Nanobody mutations against L-2-amino-thiazoline-4-carboxylic acid hydrolase

The target is L-2-amino-thiazoline-4-carboxylic acid hydrolase.

Target sequence: MTDPAVRAENLSQELDFAFRNRADLYRLFLDELTAELGAERAEAIMIRTIEQRGREVAAAAFADFGPNDAPAIGEAFLAVSPDGGRMYPTDVERSEHRIAFKVKRCPLKDAWVEAGVGEEKLATLCRIAGAFDRGLFEATGVRFDNVTWTPGHGSGCCHIALTNRDAA

Starting nanobody, numbered sequentially along the chain: QVQLVESGGGVVQPGRSLRLSCAASGFTFSNYMEGWYRQAPGKQRELVAYIISGSGLTRYADSVKGRFTISRDNSKNTMYLQMNSLKPEDTAVYYCARKILTPTGKRYWGQGTQVTVSS

Predicted complex (target, then binder):
Amino acid sequence: MTDPAVRAENLSQELDFAFRNRADLYRLFLDELTAELGAERAEAIMIRTIEQRGREVAAAAFADFGPNDAPAIGEAFLAVSPDGGRMYPTDVERSEHRIAFKVKRCPLKDAWVEAGVGEEKLATLCRIAGAFDRGLFEATGVRFDNVTWTPGHGSGCCHIALTNRDAA
Amino acid sequence: QVQLVESGGGVVQPGRSLRLSCAASGFTFSNYMEGWYRQAPGKQRELVAYIISGSGLTRYADSVKGRFTISRDNSKNTMYLQMNSLKPEDTAVYYCARKILTPTGKRYWGQGTQVTVSS
């Protein structure tokens, strides 16, 4: 029988590989679409695709929330974060009508940096990945704001804020 | 074996109170949304109230706000719905549900308990 601690480490490594594999697919699809259609159209297609995936997750897991449930939506989003949040270490700011996340590390961005992706393409991939959050949160009706990584940002990644639709 | 078991339904007069319980067992996830739903004859099932594990945030349907209170006793792994000032419009089968907070949104339902509010 596998020791529970050894099994947990193996699953952690499998999770890390799954994120790397997803990141590699984003990069390869962006490359192929760029070669066929040019960079502007490639990004637009991938953004629409990833945004639709966000809408699917909203329908599956977030359907019970409404446009003035931003704090509850944020808590649910943190609760679904893989491996108890290990994959996306995040600082959280909470208030009565708003919740905000400062993502400190993103496993997709890390994989792209490791693959030698240049800064301009890295920012493009981060915008594409960020479309998931837009699809997810806008489907609930809250106000969604996101700032994805850009050159000069340094370490860290997305800053996401959810605000109740009716807040002043 | 995951299981949700409701209790506390019954027949009551308008203006009275009932307390529903939902005992959970067999769950291994610690992150979930729990809720009460109801389905009146000829209507779609609707959310009545929910509570988020961990944070304890609650929300109520407008039709029950101020009259119903959702709560939880973690030591008993049991969720409650305190229903005060009951109206005939509250007559329904009440279901507890637990949604595991994952991207697939897997949801588990209890069997339902009948609440009837009539003279």
């Amino acid at each position: 029988m596998t020791d529970p601690a050894v099994r947990a480490e193996n699953l952690s490594q499998e999770l890390d590989f799954a994120f790397r594999n997803r990141a590699d697919l984003y990069r390869l699809f962006l490359d192929e679409l760029t070669a066929e259609l040019g960079a502007e159209r490639a990004e637009a297609i991938m953004i629409r695709t990833i945004e639709q995936r966000g809408r699917e997750v909203a329908a599956a897991a977030f359907a019970d929330f409404g446009p003035n449930d931003a704090p509850a939506i944020g808590e649910a989003f943190l609760a679904v974060s893989p491996d108890g949040g290990r994959m996306y270490p995040t600082d959280v700011e909470r208030s009565e009508h708003r919740i905000a996340f400062k993502v400190k590390r993103c496993p997709l961005k890390d994989a792209w940096v490791e693959a030698g992706v240049g800064e301009e393409k890295l920012a493009t991939l981060c915008r594409i990945a960020g479309a998931f959050d837009r699809g997810l949160f806008e489907a609930t009706g809250v106000r969604f704001d996101n700032v994805t990584w850009t050159p000069g940002h340094g370490s860290g990644c997305c800053h996401i804020a959810l605000t109740n639709r009716d807040a002043a | 074996q995951v299981q949700l078991v409701e209790s506390g339904g019954g027949v009551v007069q308008p203006g009275r109170s009932l307390r529903l319980s939902c005992a959970a067992s067999g769950f291994t996830f610690s992150n979930y949304m729990e809720g009460w739903y109801r389905q009146a004859p000829g209507k779609q099932r609707e959310l009545v109230a929910y509570i988020i594990s961990g944070s304890g945030l609650t929300r109520y349907a407008d039709s029950v706000k101020g009259r119903f209170t959702i709560s939880r006793d973690n030591s008993k792994n049991t969720m409650y719905l305190q229903m005060n000032s009951l109206k005939p419009e509250d007559t329904a089968v009440y279901y507890c549900a637990r949604k595991i907070l994952t991207p697939t949104g897997k949801r588990y339902w209890g069997q339902g308990t009948q609440v009837t509010v009539s003279s």

All structures and binding effects described here are predicted by computation, not measured.

Problem: What does L101I, in the binder's CDR3, do to the starting design?

Solution: The predicted effect is negative. L101 rests against target A76 and A79, whereas the isoleucine variant cannot be placed reliably. Branching closer to the backbone may fit these small helix residues poorly. Leucine stays.

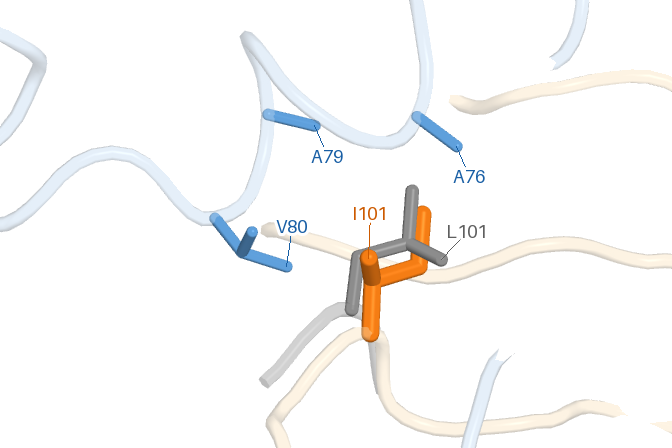
L101I near target A76, A79 and V80, with the old side chain gray, the new one orange and target residues blue. Here and below, any dashes link polar atoms that lie close in one sampled model; only those that persist from model to model count as bonds in the text.

Problem: How does the starting design fare with L57R in CDR2 and G105N in CDR3?

Solution: The pair has a negative predicted effect and is dropped. L57 lies against target P71 and A72, and G105 grazes target A60 and A61; the variant's binding position is uncertain. Either charge on a nonpolar patch or crowding at the glycine could be responsible.

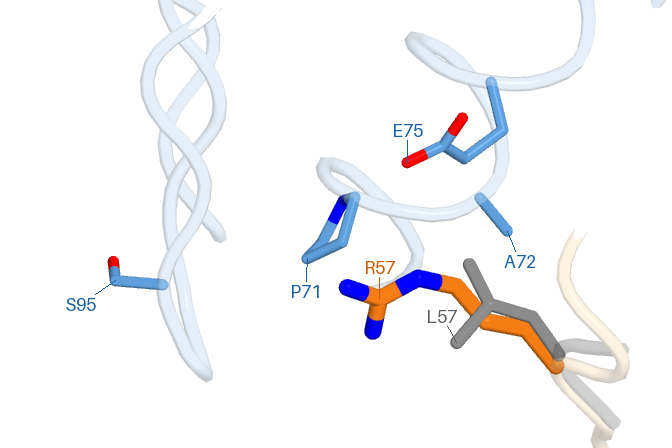
L57R with target P71, A72, E75 and S95.

Problem: What happens with T104G in CDR3?

Solution: Its predicted effect is negative, so threonine remains. T104 only brushes target A60, which hardly explains why the variant lacks a dependable bound structure. Glycine may make the loop too flexible.

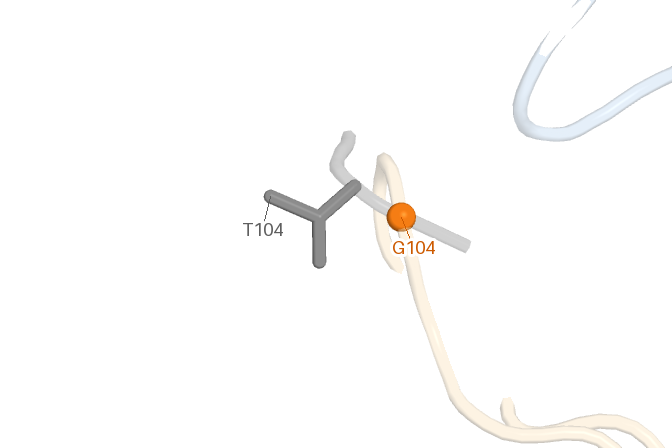
T104G, with no target residue close enough to draw.

Problem: Does S53N in CDR2 change the prediction?

Solution: The predicted effect is neutral. Neither residue contacts the target steadily. Elsewhere, binder N31 gains a hydrogen bond to the backbone of target A79, while binder R59 loses one to the backbone of target N68, perhaps an even trade. The starting design remains the best design so far.

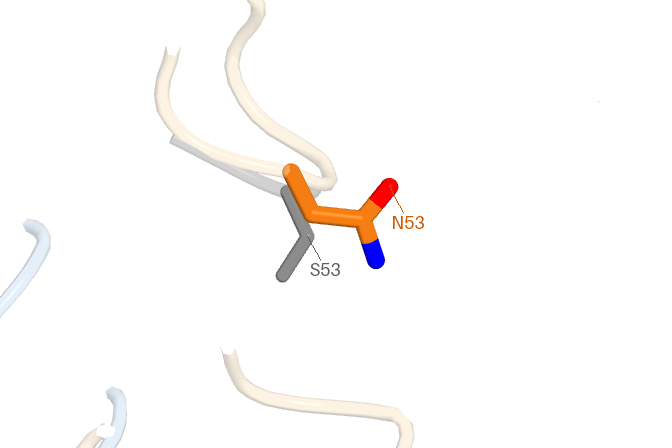
S53N, with no target residue near enough to show.

Problem: What follows from K99R in CDR3?

Solution: The predicted effect is positive, making this the best design so far. K99 forms a salt bridge with target D64 and a hydrogen bond to the backbone of target A61. R99 keeps the bridge, packs against A61 and bonds to the backbone of target A60. Its longer reach and broad guanidinium group probably serve the acid and the helix together more easily.

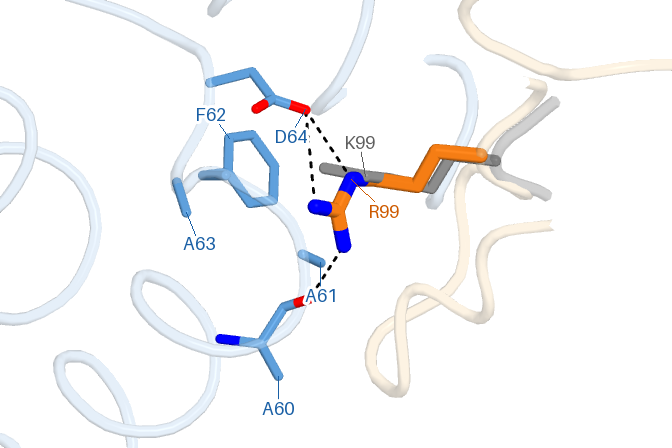
K99R beside target A60, A61 and D64.

Problem: With R99 in place, what do S55R and R59Q in CDR2 do?

Solution: Together their predicted effect is neutral, and neither is kept. R55 retains serine's contact with target E75 and adds a salt bridge to it, but approaches the like-charged target R94. Q59 replaces a salt bridge to target D69 with a hydrogen bond, and binder Y50 gains packing against D69. These gains and costs may cancel.

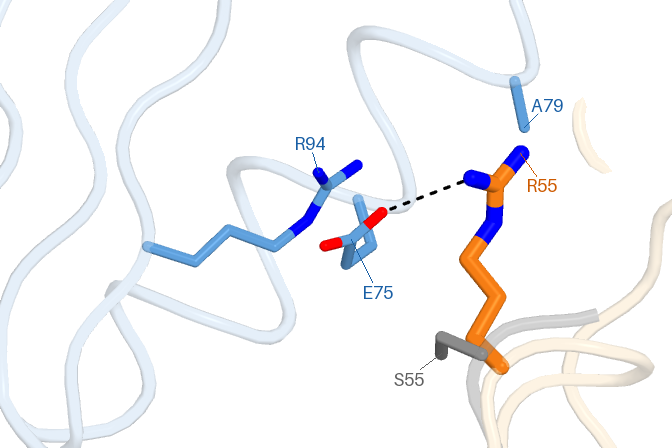
S55R with target E75, A79 and R94.

Problem: How do Y50R and S55T, both in CDR2, affect the best design so far?

Solution: A negative effect is predicted, and both are discarded. Y50 sits against target F65 and A72 and hydrogen-bonds to target D69. R50 keeps F65 and forms a salt bridge with D69 but loses A72, which binder I52 picks up. T55 meets target E75 as serine does. Losing the aromatic ring is a plausible cause, though the mutations are not separated.

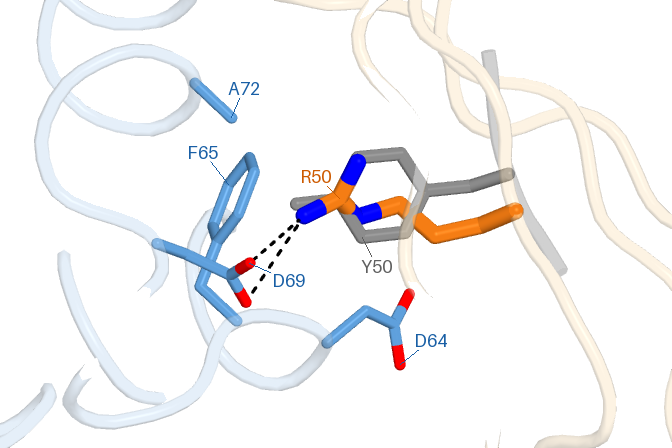
Y50R among target D64, F65, D69 and A72.

Problem: What does Y50A do at that same CDR2 position?

Solution: The predicted effect is strongly negative, so tyrosine stays. Alanine has neither the ring that covers target F65 and A72 nor the hydroxyl that bonds to target D69, and no convincing complex emerges. This suggests that the patch needs a large side chain.

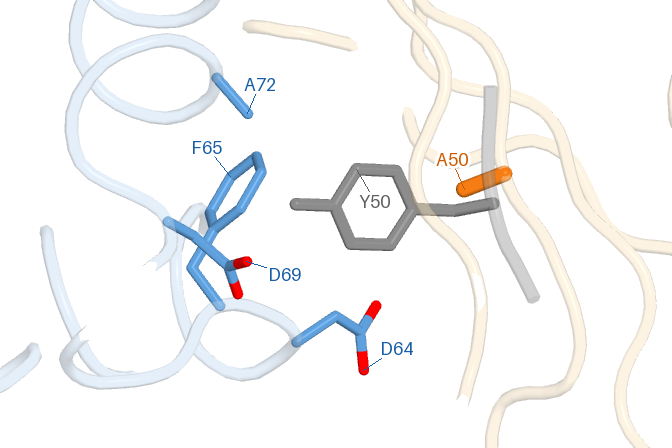
Y50A with target D64, F65, D69 and A72.

Problem: What comes of combining G54T in CDR2 with R107Q in CDR3?

Solution: This variant has a positive predicted effect and becomes the best design so far. T54 lightly touches target A79, where glycine has no stable contact, and binder N31 gains a hydrogen bond to the A79 backbone. Q107 gives up arginine's salt bridge and merely skims target D64. That bridge appears dispensable, perhaps because binder R99 already pairs with D64, but neither mutation can be credited alone.

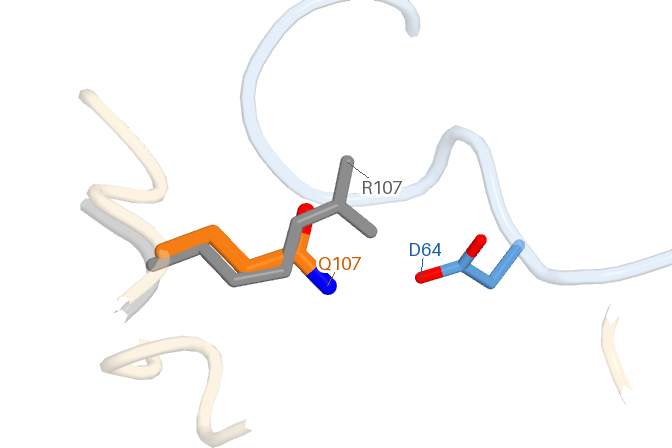
R107Q next to target D64.

Problem: How does that design respond to T58I in CDR2 and T104E in CDR3?

Solution: The predicted effect is positive, and both carry forward. Position 58 has no lasting target contact with either residue, and E104 grazes target A60 just as threonine does. Binder I52 gains packing against target E75, hinting at a shift in CDR2, but the contacts do not reveal which mutation helps.

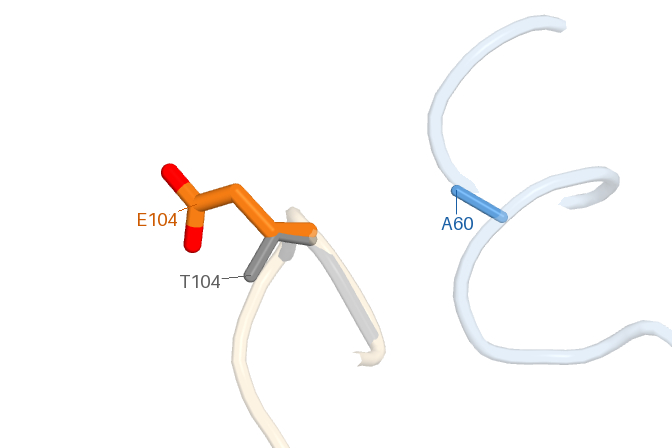
T104E near target A60.

Problem: What is the result of G105M with Q107Y, both in CDR3?

Solution: The predicted effect is strongly negative, and the pair is set aside. G105 lightly touches target A60 and A61, as Q107 does target D64. With the larger side chains, the binder has no reliable placement, possibly because the loop no longer fits beside the helix.

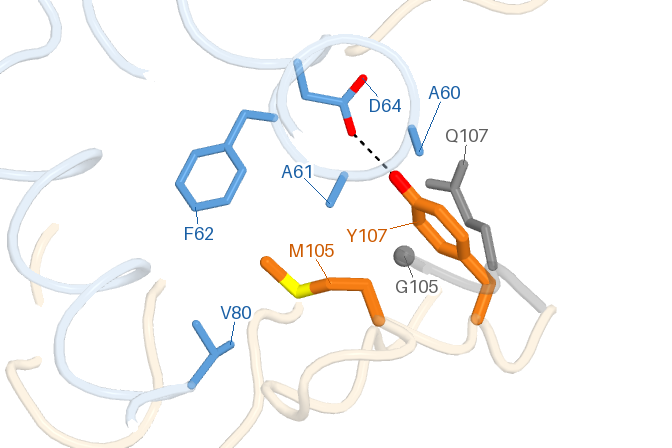
G105M and Q107Y with target A60, A61, F62, D64 and V80.

Problem: How does a variant with S55A in CDR2 and R99H in CDR3 compare?

Solution: A strongly negative effect is predicted, so neither is retained. S55 contacts target E75, and R99 engages target A60, A61 and D64; the variant's contacts cannot be assigned with confidence. Histidine, shorter and mostly uncharged, probably cannot replace arginine's salt bridge, although S55A may contribute.

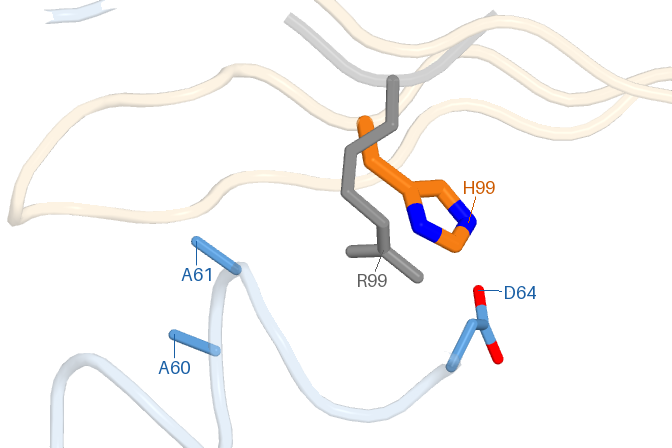
R99H beside target A60, A61 and D64.

Problem: What does the CDR2 mutation S53N do when made in the best design so far?

Solution: Its predicted effect is again neutral, and serine stays. Position 53 still has no steady partner on the target. Binder M33 loses its packing against target D64 without an evident overall cost.

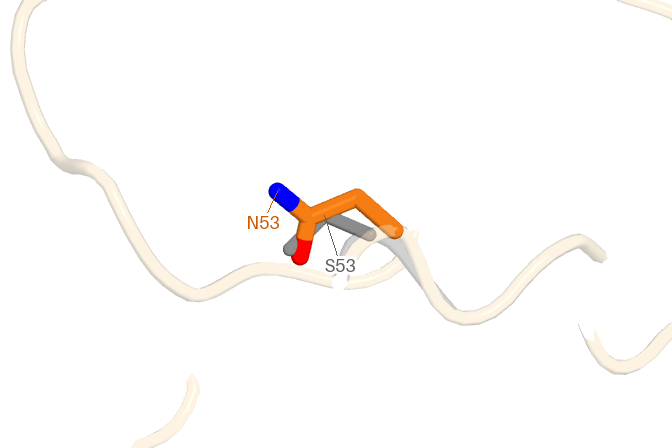
S53N, with no target residue within drawing range.

Problem: What happens when I58T in CDR2 and R99K in CDR3 restore the starting residues?

Solution: The predicted effect is strongly negative, so I58 and R99 remain. K99 keeps the packing against target A61 and the salt bridge with target D64, but lacks the hydrogen bond to the target A60 backbone. Position 58 makes no steady contact either way, yet binder I52 loses its packing against target E75. The result agrees with the earlier preference for arginine and leaves room for an indirect role for I58.

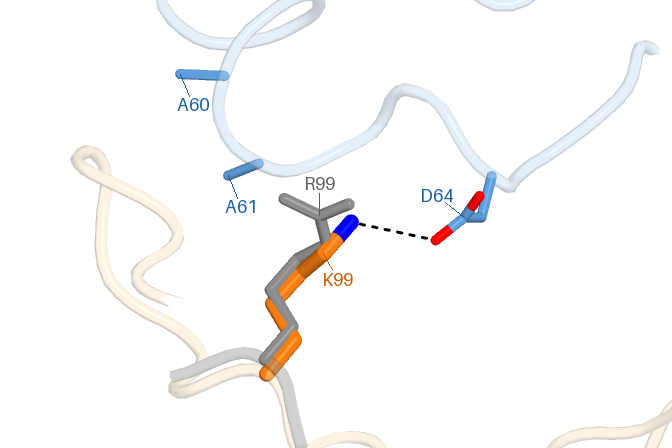
R99K with target A60, A61 and D64.

Problem: Does I100V in CDR3 make a difference?

Solution: Essentially no effect is predicted, and isoleucine is kept. Neither side chain touches the target consistently, which may be why a smaller one of similar shape is tolerated.

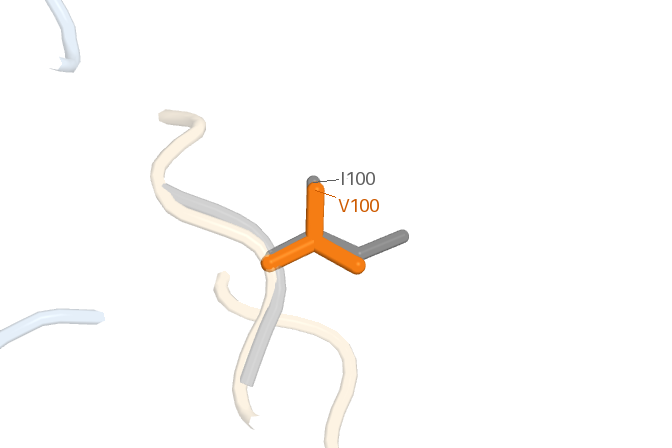
I100V, with no target residue close enough to appear.

Problem: How does the design fare with G105Y alone in CDR3?

Solution: Here the predicted effect is strongly negative, and glycine stays. G105 skims target A60 and A61, while the tyrosine variant yields no trustworthy complex. This single mutation supports the idea that position 105 has little room, consistent with the variants containing asparagine or methionine there. The loop may also need glycine's backbone freedom.

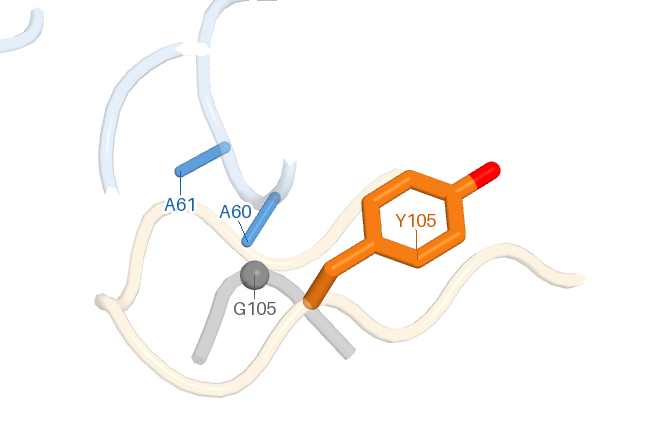
G105Y beside target A60 and A61.

Problem: What does F29Y in CDR1 do?

Solution: The predicted effect is positive, and the mutation is kept. Neither residue makes a stable target contact, so the contacts do not explain the gain. The added hydroxyl might influence the shape of CDR1.

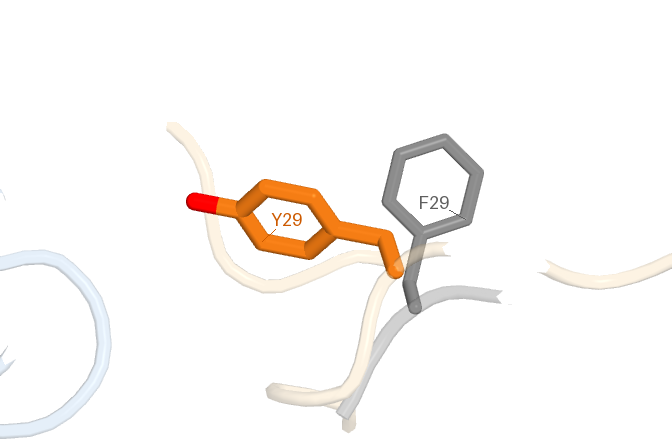
F29Y, with no target residue near enough to draw.

The best design overall carries F29Y, G54T, T58I, K99R, T104E and R107Q. Relative to the start, their combined predicted effect is strongly positive, and the interface is modelled with confidence.

Final sequence: QVQLVESGGGVVQPGRSLRLSCAASGFTYSNYMEGWYRQAPGKQRELVAYIISTSGLIRYADSVKGRFTISRDNSKNTMYLQMNSLKPEDTAVYYCARRILTPEGKQYWGQGTQVTVSS

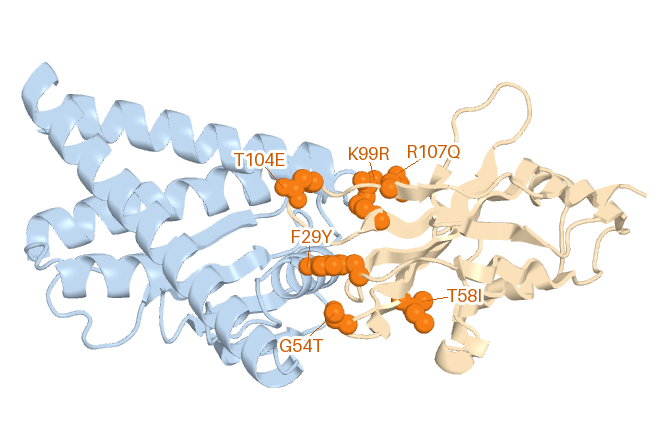
The whole final complex, with the target pale blue, the binder pale orange and side chains that differ from the start as orange spheres.

Against this target, the predictions favor nonpolar packing on alanine-rich helices, supported by polar contacts with nearby acids. Binder position 50 suits tyrosine, whose ring covers target F65 and A72. Leucine at 101 fits target A76 and A79, and leucine at 57 lies against target P71, A72 and E75. Binder M33, I52, T54 and S55 extend this surface, and binder P103 meets target V57 and V80.

Among polar contacts, the predictions favor arginine at binder position 99, reaching both target D64 and the backbone of target A60. In the final model, binder Y37 also hydrogen-bonds to D64, binder R59 pairs with target D69, and binder N31 bonds to the backbone of target A79. Binder Y29, I58, E104 and Q107 belong to favored variants, though direct contacts do not explain their roles.

The predictions also favor keeping glycine at binder position 105. They argue against bulk there, and against alanine at 50, isoleucine at 101, glycine at 104 and shorter side chains at 99. Extra salt bridges bring no automatic benefit, since neither the variant adding one at 50 nor the one adding it at 55 improves predicted binding.